Researcher: The target is a bacterial lipoprotein SmpA/OmlA domain-containing protein: MTMRRHPVLLALAVLAATACALHPGRMFPSPEPGEITVNTTDKGALVRMFGEPYQVGLDSGDQTWRWFYAEYGVRGEASKDLTVRFNPNGTVKSYSFSSNFPDDMKRLR

The starting design is an 85-residue minibinder: SDHEDPWEVLIRLLRRAVRAYEGSSKDEPVRLETELDGGRAEVVINPNGTVLLRFRTPRVTTHMFGYSSPAEALRALPEAAEAHR

Computed backbone of the complex, before any changes:
């Protein structure tokens, strides 16, 4: 009888720890082809499309924003990454999107 | 053989597309594609000089890139390839 409360506490602790380890980053919608228009799409549009960036930074003097999400499980791992480099005026200078999520691999043929 | 680096294939395709774009009237997009090991690479250069790349293999990640000019694409793609190797 006393052991029932310990197994529940242990299970909750394990579930909490595995949940944090299984889903690094923050979920964001994957870009469609043509949705991001280089030299036109700006930071406000990106926030509307993808939400707040997961990371912000600088690379060779250019501002960068990054969205990242991953899932780890018994079926293997999946991750996606959207990194955007900005022109000085806040429009997209370049972007890189990578994903091995099945829906993205199917849709982005 | 089976040692072909998909990133080197994409970089060669980009160089071909840039040469074609530079020699074109720039009335229509330049579109080049090639097969990889079970996948596909595509480069599009629009008349205004923006570049789109798509790159997929069955065993690897799907990639999509956009660049503001052919010069930027030529400079940046090798760095992206290095980061993903």
């Amino acid at each position: 009888m006393t052991m029932r409360r310990h197994p529940v506490l242990l299970a909750l602790a394990v579930l909490a720890a595995t949940a944090c380890a299984l889903h690094p980053g923050r979920m964001f919608p994957s870009p469609e082809p043509g949705e991001i228009t280089v030299n036109t799409t700006d930071k406000g549009a990106l926030v509307r499309m993808f939400g707040e960036p997961y990371q912000v930074g600088l690379d060779s003097g250019d501002q960068t924003w990054r969205w990242f999400y991953a899932e780890y499980g018994v079926r293997g791992e999946a991750s996606k990454d959207l990194t955007v480099r900005f022109n000085p005026n806040g429009t997209v200078k370049s972007y890189s999107f990578s994903s091995n999520f099945p829906d993205d691999m199917k849709r982005l043929r | 053989s089976d040692h072909e680096d998909p990133w080197e294939v994409l970089i060669r395709l980009l160089r071909r597309a840039v040469r074609a774009y530079e020699g074109s009237s720039k009335d229509e997009p330049v579109r080049l594609e090639t097969e990889l090991d079970g996948g596909r690479a595509e480069v599009v250069i629009n008349p205004n000089g923006t570049v789109l790349l798509r790159f997929r293999t069955p065993r690897v990640t799907t990639h999509m890139f956009g660049y503001s000019s052919p010069a930027e694409a030529l400079r940046a793609l090798p760095e992206a390839a290095e980061a993903h190797r």

Where do they meet?

Modeller: The binder's fourth strand and the following loop pair with the target strand spanning K93 to S99, while side chains reach target P31, P33, V38, M105 and L108. All structures and binding effects here are computed, not measured. Each mutant is built on and compared with the template, the best design so far.

Researcher: Binder G66, on strand four, shares a backbone hydrogen bond with target Y95. Is predicted binding lower or higher after G66K?

Modeller: Much lower. The mutant cannot be placed reliably on the target. Probably the paired strands leave no room for lysine's long side chain.

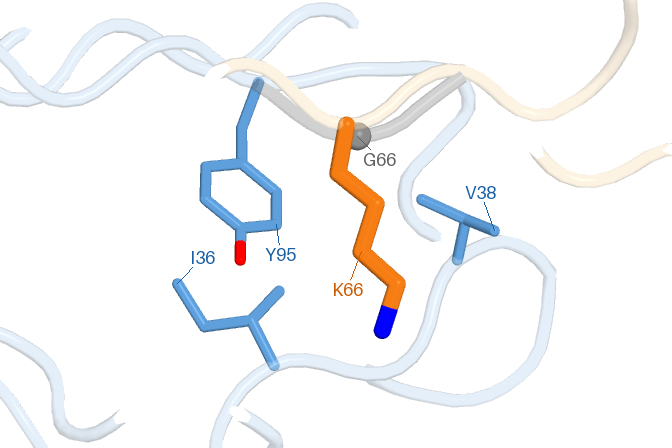
G66K beside target I36, V38 and Y95, with the old residue gray, the new one orange and the target blue. Each close-up shows one of several predicted models, with close polar atoms joined by dashes; only those that persist from model to model count as bonds in the text.

Researcher: Binder E72, on helix two, grazes target R85, K93 and S94. What does E72K do to binding?

Modeller: It is predicted to weaken it sharply. The lysine lies against target K93, suggesting repulsion where glutamate complemented a positive patch.

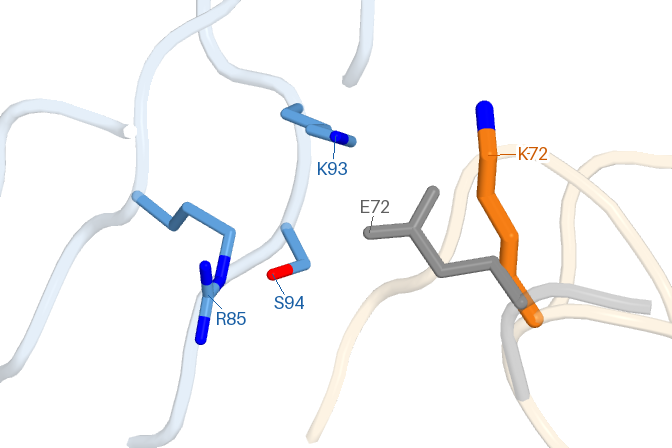
E72K with target R85, K93 and S94.

Researcher: Binder M64, on strand four, contacts target P31, P33, Y95, F97 and L108. How should M64I rank against the template?

Modeller: Above it in predicted binding, so M64I is carried forward. Isoleucine loses target P31 but keeps the rest, including the backbone bond to F97. Its branched shape may favor the strand conformation.

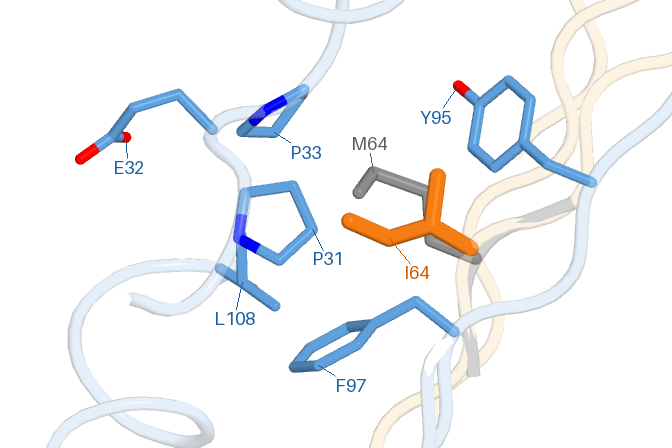
M64I among target P31, P33, Y95, F97 and L108.

Researcher: Next along the strand, binder F65 rests on target S96. True or false: F65W binds less tightly than the template.

Modeller: True, as modelled. Tryptophan adds a hydrogen bond to target S96, but binder H63 loses its own to target S98. The larger ring may disturb that neighbor.

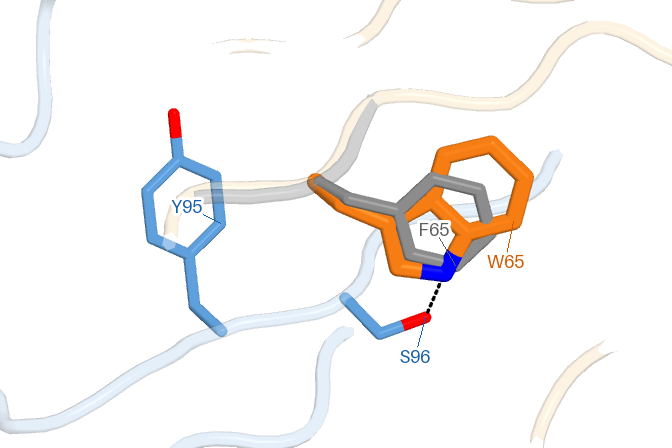
F65W with target Y95 and S96.

Researcher: Binder T62, on strand four, pairs with target S99 and touches D104, M105 and L108. Is predicted binding lower or higher after T62E?

Modeller: Lower. Glutamate keeps the backbone pairing and forms a salt bridge with target R107, but loses packing against S99 and D104. A charge may be costly among hydrophobic residues and so near acidic D104.

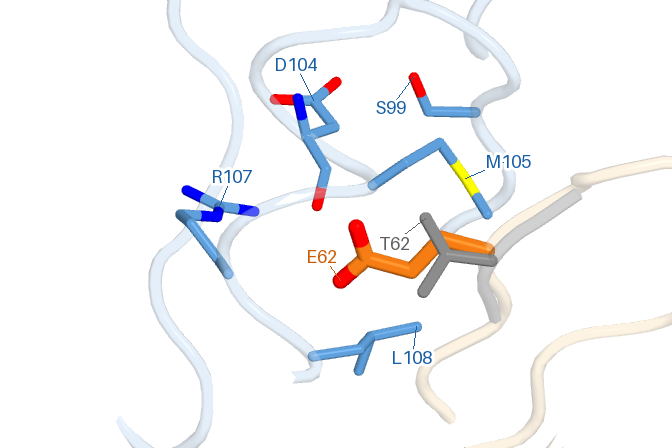
T62E with target S99, D104, M105, R107 and L108.

Researcher: Binder L52, on strand three, only brushes target G34 and Y95. What does L52M do?

Modeller: It greatly weakens predicted binding. Methionine still skims target Y95, while contacts shift elsewhere and binder V60 leaves target M105. These small changes do not explain so large a drop.

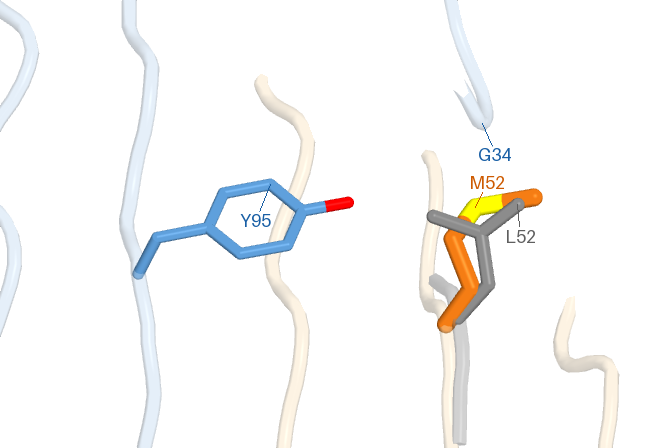
L52M near target G34 and Y95.

Researcher: Binder Y67, on strand four, lies against target S94. Where should Y67T rank?

Modeller: Far below the template in the predictions. Threonine retains that contact, but despite new polar contacts nearby, binder T62 loses some packing and binder H63 its hydrogen bond. Tyrosine may help seat the whole strand.

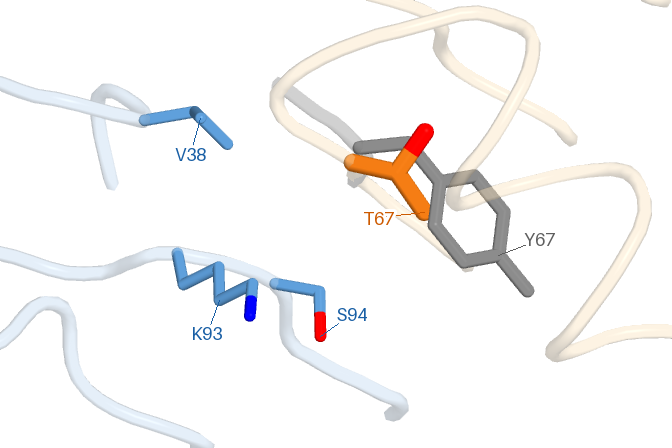
Y67T with target V38, K93 and S94.

Researcher: On binder strand three, L52 skims target Y95, and R54 touches target P33 and bonds to R109's backbone. On strand four, V60 meets target M105. True or false: combining L52D, R54K and V60I loosens binding.

Modeller: True, by a wide predicted margin. Aspartate finds no stable partner, lysine hardly reaches target R109, and isoleucine moves to S99. The binder shifts, with its T61 replacing T62 as backbone partner of target S99. That slip may explain the loss, but no single substitution can be blamed.

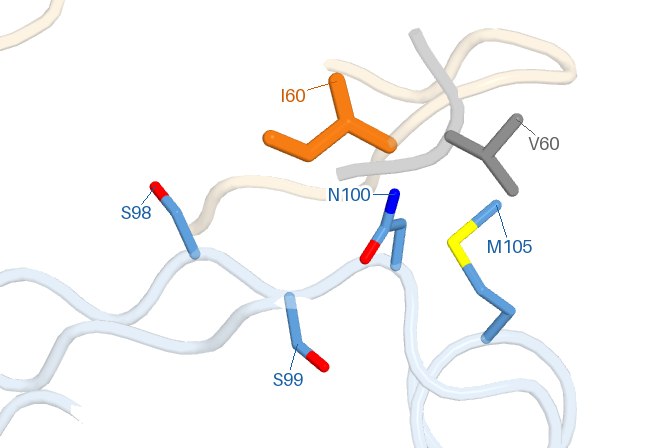
V60I near target S98, S99, N100 and M105, with the old binder overlaid on the new pose.

Researcher: Back to binder T62, against target S99, D104, M105 and L108. Is predicted binding lower or higher after T62Y?

Modeller: Higher, so T62Y joins M64I in the template. Tyrosine keeps the backbone bond and packs against target F97, D104 and R107, while binder R40 gains target L108. A large neutral ring seems to fill this site better than threonine or glutamate.

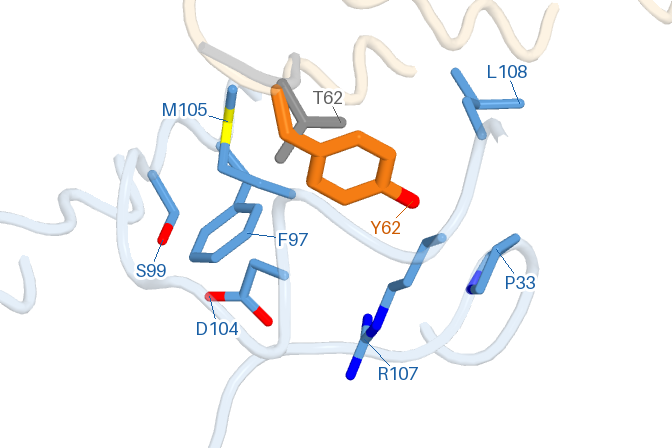
T62Y among target F97, S99, D104, M105, R107 and L108.

Researcher: Binder R40, on strand two, touches target L108; R56, on strand three, touches and hydrogen-bonds to target M105; and loop residue S68 now grazes target V38, N39 and K93. What do R40H, R56E and S68T do together?

Modeller: They weaken modelled binding greatly. Histidine and threonine keep similar contacts, while glutamate meets target M105 and L108 and forms a salt bridge with R109. Losing arginine's bond to the target backbone may matter, but the three effects cannot be separated.

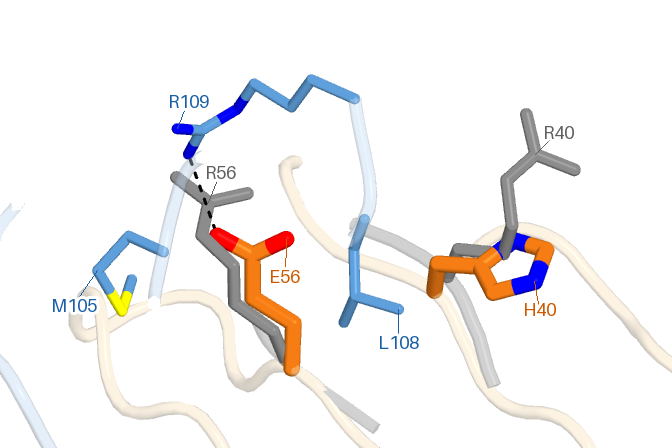
R56E and R40H with target M105, L108 and R109.

Researcher: Binder Y67 now only skims target V38, K93 and S94. How should Y67A rank?

Modeller: Below the template in predicted binding. Alanine makes the same faint contacts, but binder R40 and R54 both lose target L108. Again, the ring's contribution may be indirect.

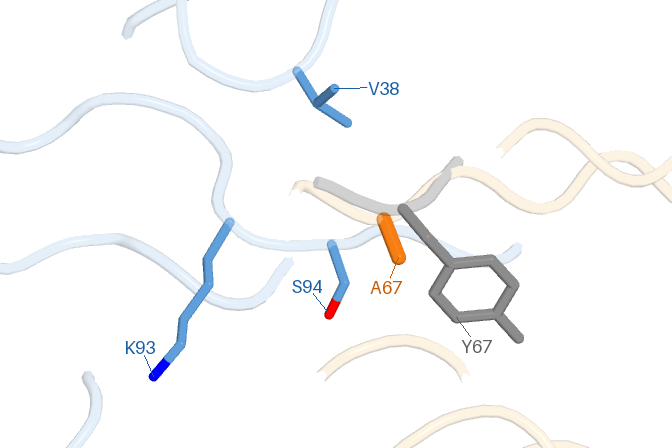
Y67A near target V38, K93 and S94.

Researcher: Binder Y62 contacts target F97, D104 and R107, F65 rests on target S96, and Y67 grazes target S94. True or false: the Y62R, F65I, Y67I mutant binds less tightly.

Modeller: True, it is expected to bind far less tightly. Arginine bonds to target L108's backbone but loses tyrosine's packing, and the isoleucines touch target S96 and S94. Removing three rings plausibly spoils the fit, though each one's share is unknown.

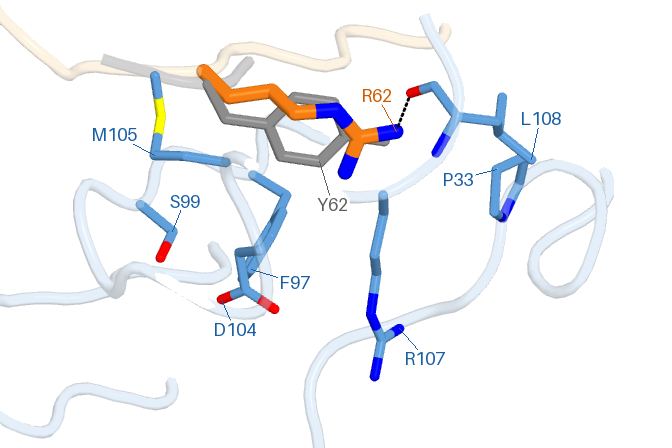
Y62R among target F97, S99, D104, R107 and L108.

Researcher: Binder L52 remains at the fringe of target G34 and Y95. Is predicted binding lower or higher after L52Y?

Modeller: Neither; it is essentially the same, and the template keeps leucine. Tyrosine packs against target V38 and Y95 and bonds to V38's backbone, so added contacts need not bring a gain.

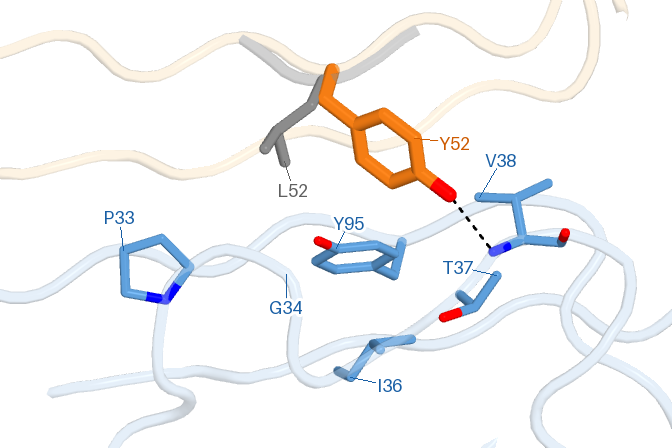
L52Y with target G34, V38 and Y95.

Researcher: Binder F65 sits on target S96, while binder Y67 and S68 lightly touch the area around target V38 and K93. What do F65R, Y67F and S68T do?

Modeller: Together they sharply weaken predicted binding. Arginine still meets target S96, phenylalanine stays peripheral, and threonine hydrogen-bonds to target N39. The contacts leave this loss unexplained.

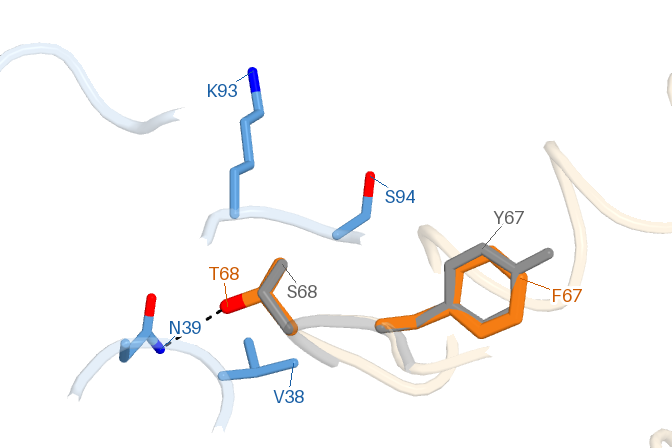
S68T and Y67F with target V38, N39, K93 and S94.

Researcher: Binder T57, on strand three, scarcely reaches target M105. Where should T57F rank?

Modeller: Level with the template in the predictions, so it is not kept. Phenylalanine is similarly remote, which probably makes its bulk unimportant.

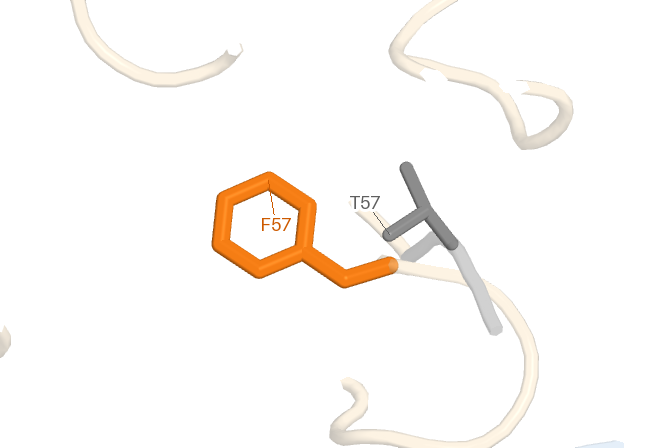
T57F, with no target residue close enough to draw.

Researcher: Binder Y67 still brushes target V38, K93 and S94. True or false: Y67E binds less tightly.

Modeller: True, as computed. Glutamate stays peripheral and forms no salt bridge with target K93, although binder S68 gains a bond to that residue's backbone. Charge apparently cannot replace the ring.

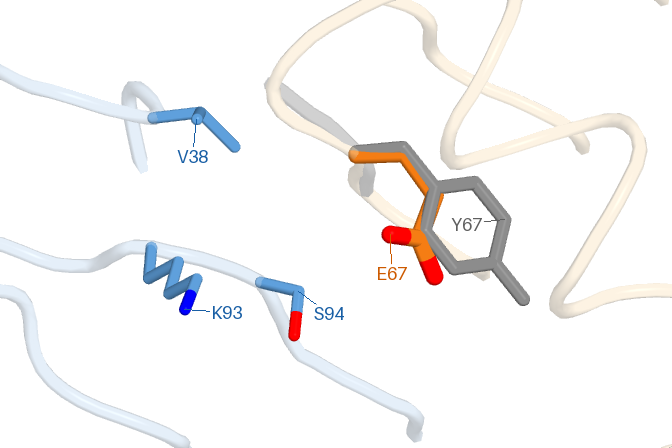
Y67E beside target V38, K93 and S94.

Researcher: Binder F55, on strand three, grazes target L108, and V60 grazes target M105. Binder I64 contacts target Y95 and F97. Is predicted binding lower or higher after F55M, V60G and I64M?

Modeller: Higher, and all three enter the template. Binder M55 and G60 make only faint contact, while M64 spans target P31, E32, P33 and Y95. Binder R54 and R56 gain bonds to the backbone of target R107 and L108, respectively. Isoleucine won earlier, so either the preference at 64 depends on its neighbors or the other substitutions outweigh a cost.

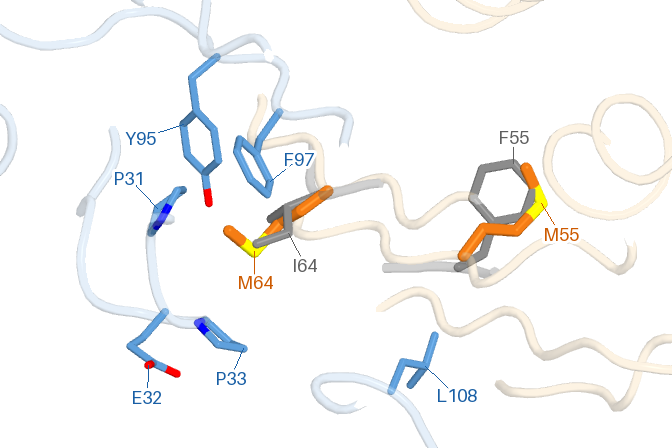
I64M and F55M with target P31, E32, P33, Y95, F97 and L108.

Researcher: Which design ranks highest overall?

Modeller: The one differing from the start by F55M, V60G and T62Y, predicted to bind far better than it: SDHEDPWEVLIRLLRRAVRAYEGSSKDEPVRLETELDGGRAEVVINPNGTVLLRMRTPRGTYHMFGYSSPAEALRALPEAAEAHR

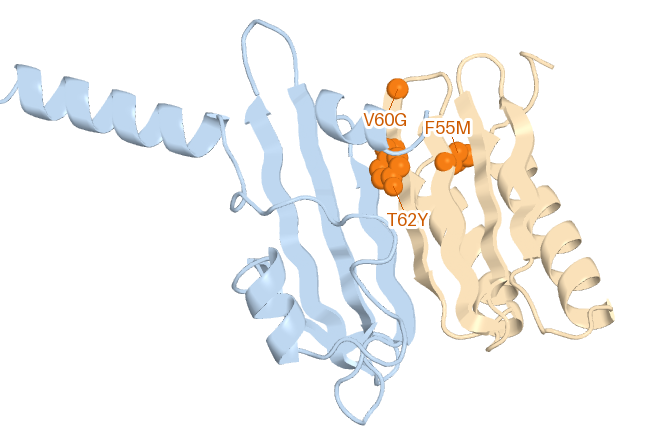
The final complex, with the target pale blue, the binder pale orange and side chains that differ from the start as orange spheres.

Researcher: What does this target want from a binder?

Modeller: The predictions favor backbone pairing from binder positions 62, 64, 66 and 68 to target S99, F97, Y95 and K93. Along that binder strand they favor tyrosine at 62, hydrophobic methionine or isoleucine at 64, phenylalanine over tryptophan at 65, glycine at 66 and tyrosine at 67. In the best design, binder R54 and R56 also bond to the target backbone from R107 to R109, and binder H63 and H84 bond to target S98.

Elsewhere on the binder, they favor glutamate over lysine at 72 and leucine or tyrosine over methionine at 52. They argue against lysine at 66, glutamate at 62 and removing the ring at 67, even when a new salt bridge or hydrogen bond appears.